# Mutating a minibinder against UPF0235 protein AB198_00365

The target was the UPF0235 protein AB198_00365 from the Patescibacteria group, or possibly one domain of it. Its site combined β-strands, bearing both hydrophobic and basic side chains, with the neighbouring loops.

Target sequence: MRIVVKVKPSSKKEGVERLTQSTLDLGLSKEMDVYKVLVKEPPVDGKVNRAVVKALSEYFEVSPSLITLIKGETSKNKVFEILK

Starting minibinder, 70 residues: SGLERRAAELEEELSAIEIEMGQLWIIWEELKARGEGPELIRKIEARLRELEREFQRVFRVWRRVQRALQ

The binder's first helix lay across target strand residues Arg2, Val4, Lys6, Lys71, Asn77 and Val79. It also met the target loop containing Leu24, Leu28 and Met32, which the second helix touched as well. All structures and effects were computed rather than measured, with each outcome derived by comparing predicted interfaces. Every mutant was made from, and judged against, the best design so far, called the incumbent.

(1) The p.Arg57Ala mutant was predicted to be about as good a binder as the starting design. Position 57, on the second helix, made no stable target contact as either arginine or alanine. Elsewhere, the salt bridge from binder Glu12 to target Lys6 disappeared at no evident cost. The starting design remained the incumbent.

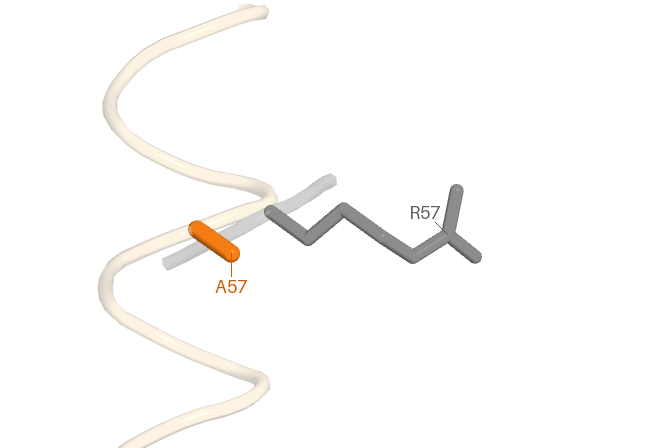
The p.Arg57Ala site, with the old side chain gray and the new one orange; target residues, blue in close-ups, are too distant to appear here. In every panel, a dashed line is a polar contact in that particular model; some don't hold up in repeat predictions, and the text doesn't count them.

(2) After p.Ile26Ala, the predicted affinity was far lower. Ile26, on the first helix, had rested against target Arg2, Ile3, Met32 and Val79, whereas the mutant could not be placed reliably on the target. Alanine was probably too small to cover this largely nonpolar patch.

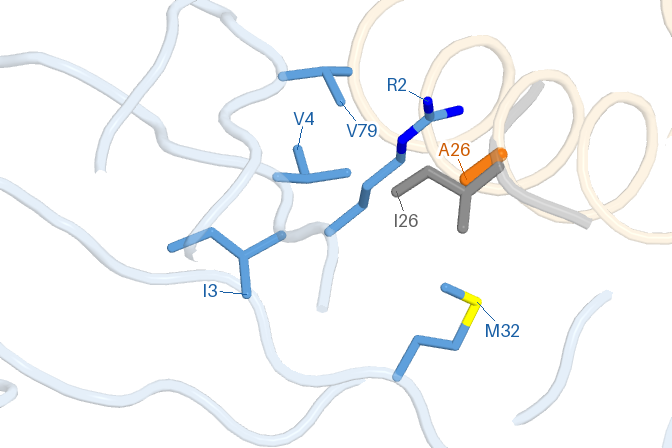
The p.Ile26Ala mutant laid onto the earlier pose, with target Arg2, Ile3, Met32 and Val79.

(3) Carrying p.Ile26Tyr, the binder was expected to attach far less firmly. Again no dependable binding arrangement emerged. The patch that had accommodated isoleucine apparently suited a long, rigid ring with a polar tip no better than it suited a methyl group.

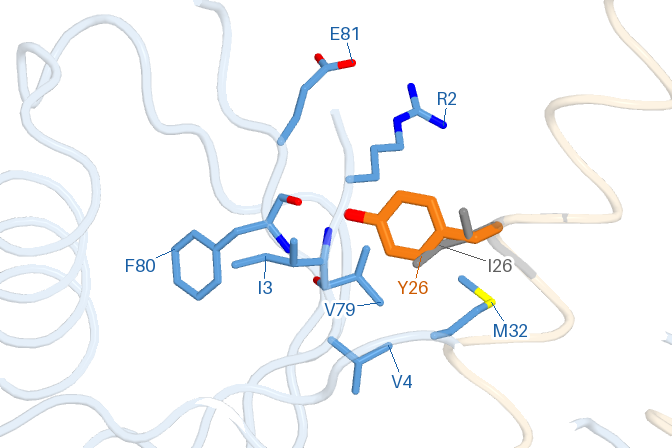
The p.Ile26Tyr mutant laid onto the earlier pose, with target Arg2, Met32, Val79, Phe80 and Glu81.

(4) Introducing p.Gln23Pro greatly decreased the predicted affinity and left the binder's placement uncertain. Binder Gln23 had lain against target Met32 and hydrogen-bonded to its backbone. Proline cannot donate such a bond and, lacking a backbone amide hydrogen, probably also distorted the first helix in the middle of the interface.

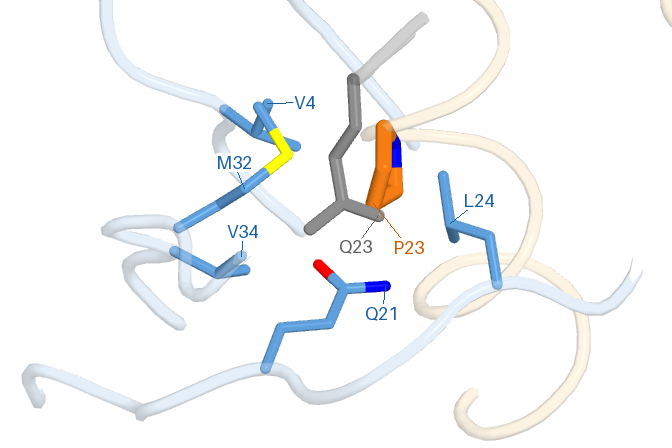
The p.Gln23Pro mutation beside target Gln21, Leu24, Met32 and Val34.

(5) The p.Gln23Val + p.Lys43Ile mutant was modelled as binding about as well as the incumbent, which was retained. Val23 gave up the backbone hydrogen bond but made contact with target Gln21 and Met32, perhaps in compensation. Position 43, on the second helix, only grazed target Leu26 before and after. Contact between binder Leu24 and target Leu24 was lost.

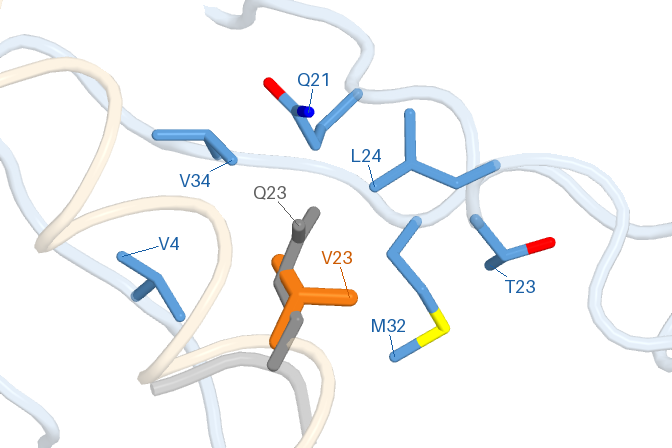
The p.Gln23Val mutation beside target Gln21, Thr23, Leu24 and Met32.

(6) After p.Gly22Ile, the computed affinity was lower. Gly22, on the first helix, had made only glancing contact with target Val4 and Val79, and the mutant had no well-defined position on the target. Isoleucine branches immediately beside the backbone, and that shape may have fitted poorly where the helix approached the strands.

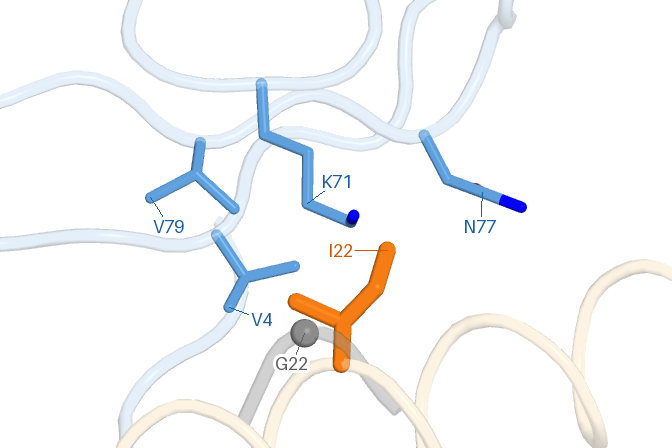
The p.Gly22Ile mutation among target Val4, Lys71, Asn77 and Val79.

(7) With p.Ser15Thr + p.Glu18His, the binder was predicted to hold the target much more weakly. On the first helix, Ser15 had hydrogen-bonded to target Asn77, and Glu18 to target Ser75 and Asn77. The mutant gave no trustworthy complex. Disruption of this polar network was a plausible cause, although the effects of the two mutations could not be separated.

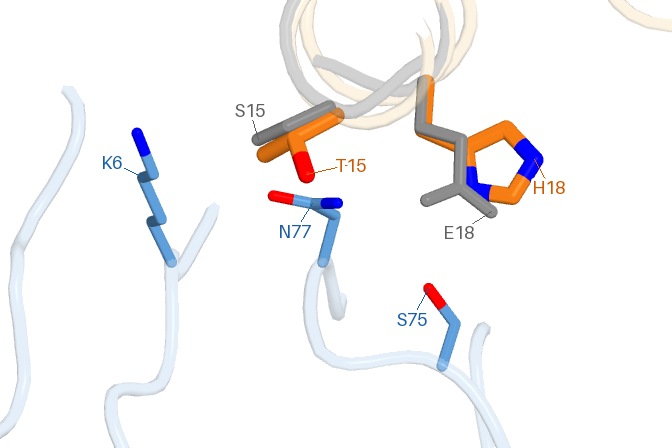
The p.Ser15Thr + p.Glu18His mutant laid onto the earlier pose, with target Lys6, Ser75 and Asn77.

(8) Introducing p.Glu20His + p.Arg57Ala increased the predicted affinity, and this mutant became the incumbent. Glu20, on the first helix, had scarcely reached target Leu24, whereas His20 lay against target Asp25 and hydrogen-bonded to it. Binder Gln23 gained a hydrogen bond to target Thr23 and binder Arg47 met target Asp25, although the Leu24 residues of the two chains parted. Ala57 still had no lasting contact and had been neutral alone, so histidine's engagement of the loop probably supplied the gain.

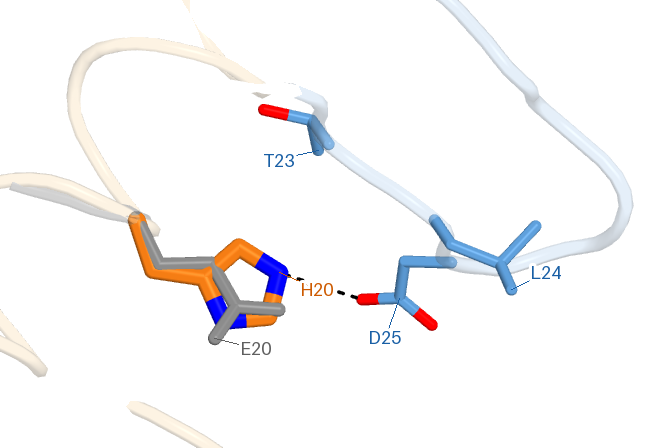
The p.Glu20His mutation beside target Thr23, Leu24 and Asp25.

(9) The p.Gln23Ser mutant was predicted to be a worse binder than the new incumbent. Serine still touched target Met32 but lost the hydrogen bond to target Thr23, and binder Ile26 lost contact with Met32. Serine may have offered neither the reach of glutamine nor the nonpolar surface of valine.

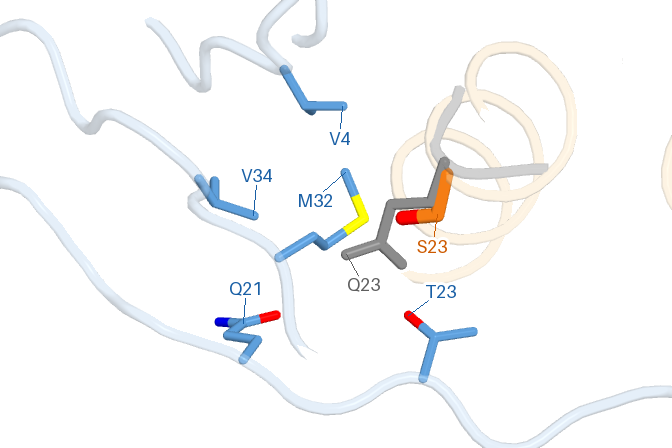
The p.Gln23Ser mutation beside target Gln21, Thr23 and Met32.

(10) After p.Ser15Asp + p.Glu29Ala, the modelled affinity was about the same, and neither mutation was kept. Asp15 preserved the hydrogen bond to target Asn77 and added salt bridges to target Lys6 and Lys76. Farther along the helix, Ala29 surrendered the salt bridge to target Arg2, and binder Gln23 lost its bond to target Thr23. The gains and losses may have cancelled.

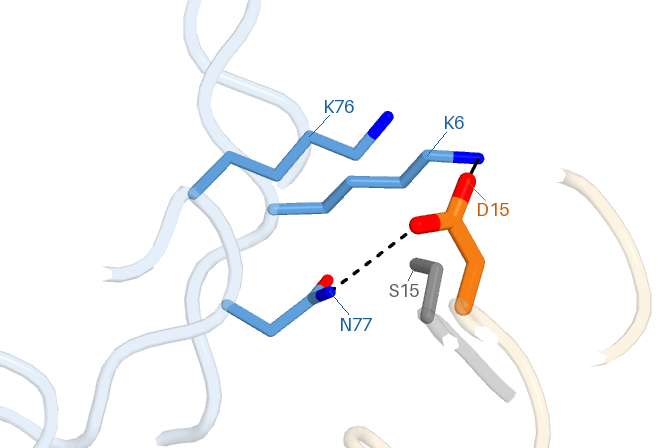
The p.Ser15Asp mutation with target Lys6, Lys76 and Asn77.

(11) Carrying p.Trp25Asp, the binder was expected to attach far less firmly, and its position on the target became unclear. Trp25, on the first helix, had spread across target Arg2, Ile70, Lys71 and Val79. Although aspartate complements basic residues in charge, it probably could not replace a broad ring lying against their aliphatic stems and hydrophobic neighbours.

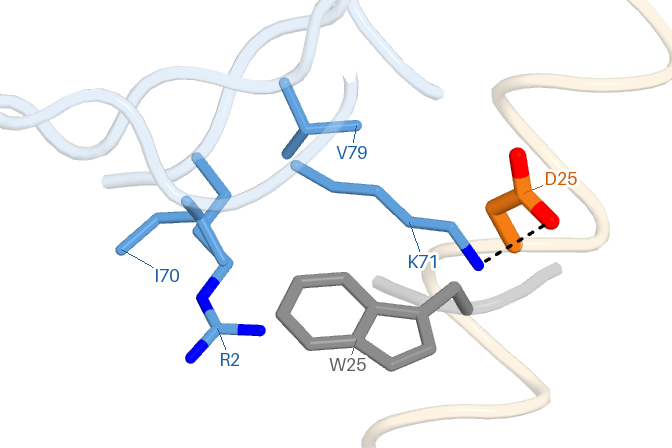
The p.Trp25Asp mutation with target Arg2, Ile70, Lys71 and Val79.

(12) Introducing p.Ile19Tyr + p.Ile44Phe sharply decreased the computed affinity. Ile19, on the first helix, had contacted target Val4 and Asn77, while Ile44, on the second, had contacted target Leu26. No reliable complex was obtained. Either aromatic ring might have crowded the interface, but neither was tested alone.

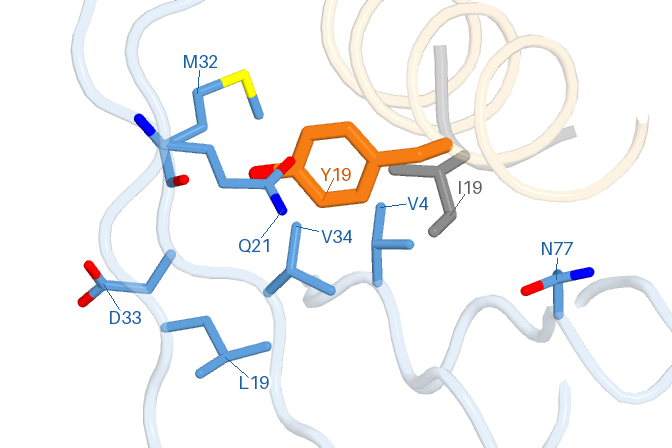
The p.Ile19Tyr mutation laid onto the earlier pose, with target Val4, Met32, Val34 and Asn77.

(13) The p.His20Glu + p.Gly22Asn mutant was predicted to be a better binder and became the incumbent. Asn22 settled against target Val4 and Val79 and hydrogen-bonded to target Lys71 and the backbone of Asn77. The restored Glu20 made no stable contact, binder Ile19 left target Val4, and binder Gln23 switched its hydrogen bond from target Thr23 to Gln21. Because position 20 had merely reverted, the improvement probably came from asparagine occupying space that glycine had left empty.

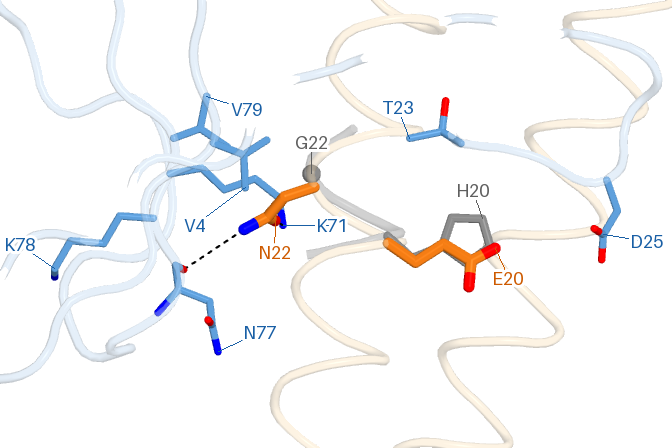
The p.His20Glu + p.Gly22Asn mutations with target Val4, Asp25, Lys71, Asn77 and Val79.

(14) After p.Glu18Gln, the predicted affinity was far lower. Gln18 kept glutamate's hydrogen bonds to target Ser75 and Asn77, so its own contacts did not explain the fall. Elsewhere, hydrogen bonds from binder Asn22 to target Lys71 and from binder Gln23 to target Gln21 vanished. Removing a negative charge near a lysine-rich surface may have contributed.

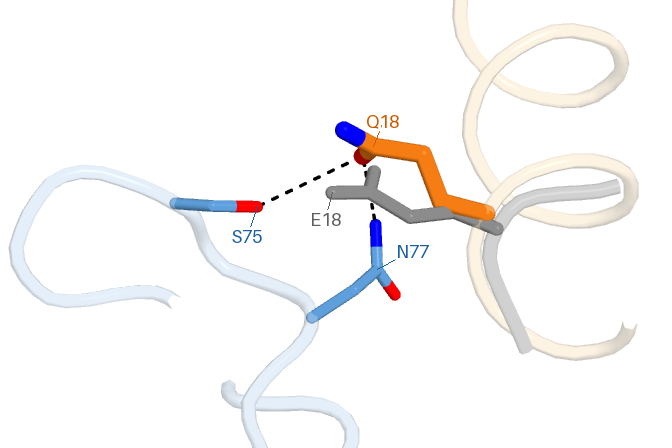
The p.Glu18Gln mutation beside target Ser75 and Asn77.

(15) Carrying p.Asn22Phe, the binder was expected to attach more firmly, and it replaced the incumbent. Phenylalanine forfeited asparagine's hydrogen bonds but lay against target Val4, Lys71, Asn77, Lys78 and Val79, while binder Ile19 regained target Val4. Covering the strands with a flat ring apparently outweighed the lost polar contacts. Unlike isoleucine, both asparagine and phenylalanine are unbranched at the β-carbon, suggesting that shape mattered more here than bulk alone.

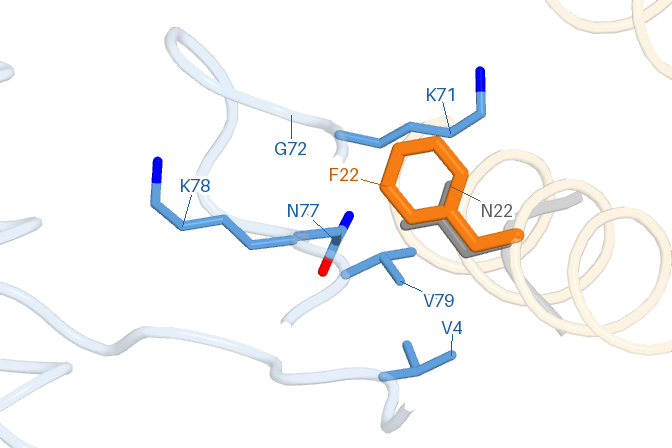
The p.Asn22Phe mutation among target Val4, Lys71, Asn77, Lys78 and Val79.

(16) Introducing p.Ile26Met decreased the modelled affinity. Methionine kept contact with target Arg2 but exchanged target Val79 for Val4. Binder Phe22 lost its own contact with Val4, and binder Gln23 lost its hydrogen bond to the backbone of target Met32. The longer, more flexible chain seemed to unsettle its neighbours despite being similarly hydrophobic.

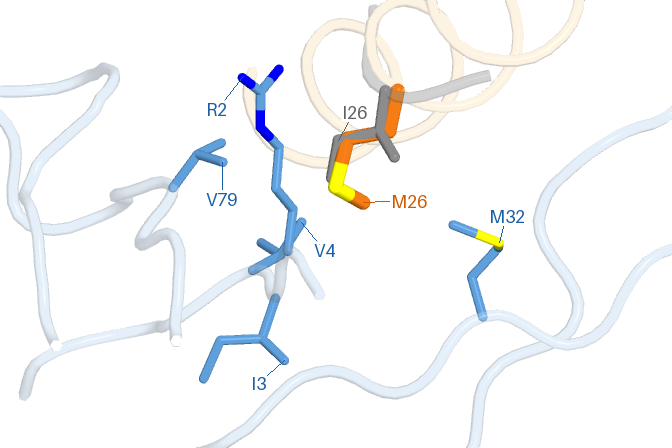
The p.Ile26Met mutation with target Arg2, Val4, Met32 and Val79.

(17) The p.Glu30Tyr + p.Ile44Trp mutant was computed to be a worse binder than the incumbent. Glu30, on the first helix, had only skimmed target Lys30, whereas Tyr30 leaned on target Leu28. Trp44 traded a marginal contact with target Leu26 for one with target Leu24. Binder Leu40 lost target Leu28, and binder Glu29 lost its salt bridge to target Arg2, so the new rings may have displaced more than they added.

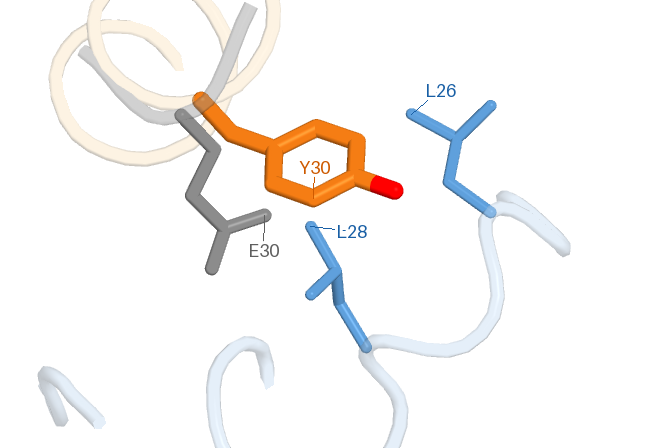
The p.Glu30Tyr mutation near target Leu26 and Leu28, with the old binder laid onto the new pose.

(18) After p.Glu12Ile + p.Glu18Gln, the expected affinity was much lower. Ile12, on the first helix, lost the salt bridge to target Lys6 and found no other stable partner. Gln18 again kept its bonds to target Ser75 and Asn77, and binder Ile26 gained contact with target Ile3. Since p.Glu18Gln alone had been very costly, it might account for much of this loss, leaving the share of position 12 uncertain.

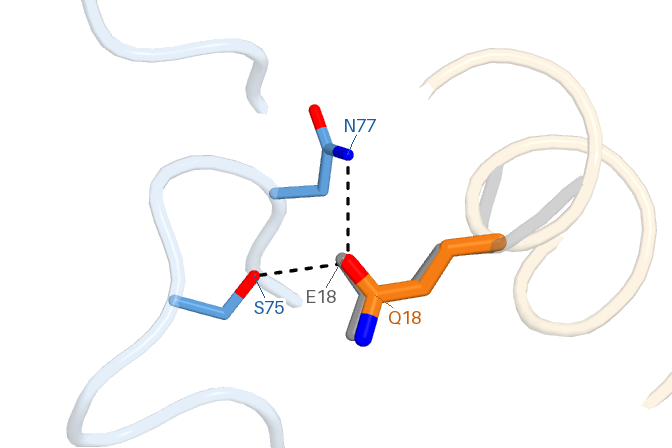
The p.Glu18Gln mutation with target Ser75 and Asn77.

(19) With p.Leu24Ile + p.Glu30Phe, the binder was predicted to attach less firmly. Both first-helix positions lay at the rim of the interface. Binder Leu24 had brushed target Leu24 and Leu26, and isoleucine brushed only the former. Phe30, like glutamate, hardly reached target Lys30. These faint contacts did not explain the result, although a weak charge attraction may have been lost.

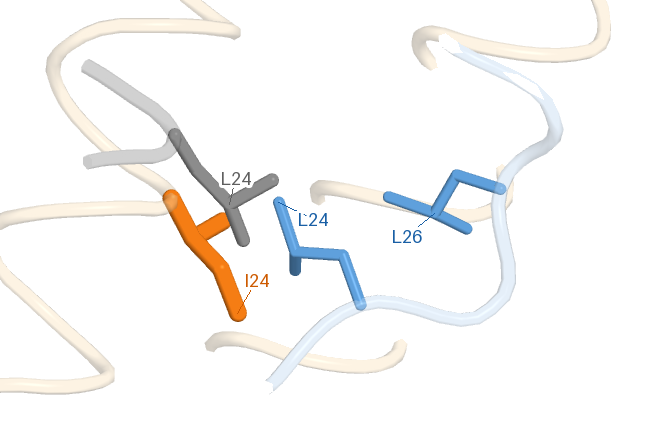
The binder's p.Leu24Ile mutation near target Leu24 and Leu26.

The best design overall was mutant 15, predicted to bind far better than the starting design and modelled with a confident interface. It differed from the start by p.Gly22Phe + p.Arg57Ala, position 20 having returned to glutamate. Because p.Arg57Ala alone had been neutral, Phe22 was the likely source of the gain.

Final sequence: SGLERRAAELEEELSAIEIEMFQLWIIWEELKARGEGPELIRKIEARLRELEREFQAVFRVWRRVQRALQ

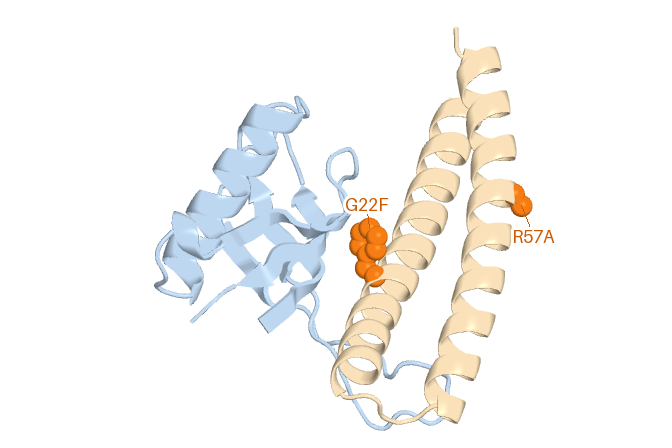
The whole final complex, with the target pale blue, the binder pale orange and the side chains that differ from the start shown as orange spheres.

Taken together, the predictions favored a helix presenting a closely fitted hydrophobic face to the target strands. On the binder, this meant an aromatic ring at position 22 over target Val4 and Val79, tryptophan at 25 against target Arg2, Ile70 and Lys71, and isoleucine at 26. Isoleucine also served at 19, although it was changed only in a double mutant.

Around that core, the predictions favored a charged glutamate at binder position 18 facing target Ser75 and Asn77, a small hydrogen-bonding residue at 15, and glutamine, or possibly valine, at 23 against target Met32. Binder Glu12 and Glu29 paired with target Lys6 and Arg2, though each bridge was lost in a mutant that fared about as well as its parent. The changes to avoid were proline or serine at 23, β-branched isoleucine at 22, aspartate at 25, a smaller, longer or aromatic residue at 26, and loss of the charge at 18. Aromatic residues at 19, 30 and 44 were also disfavored in the combinations tried.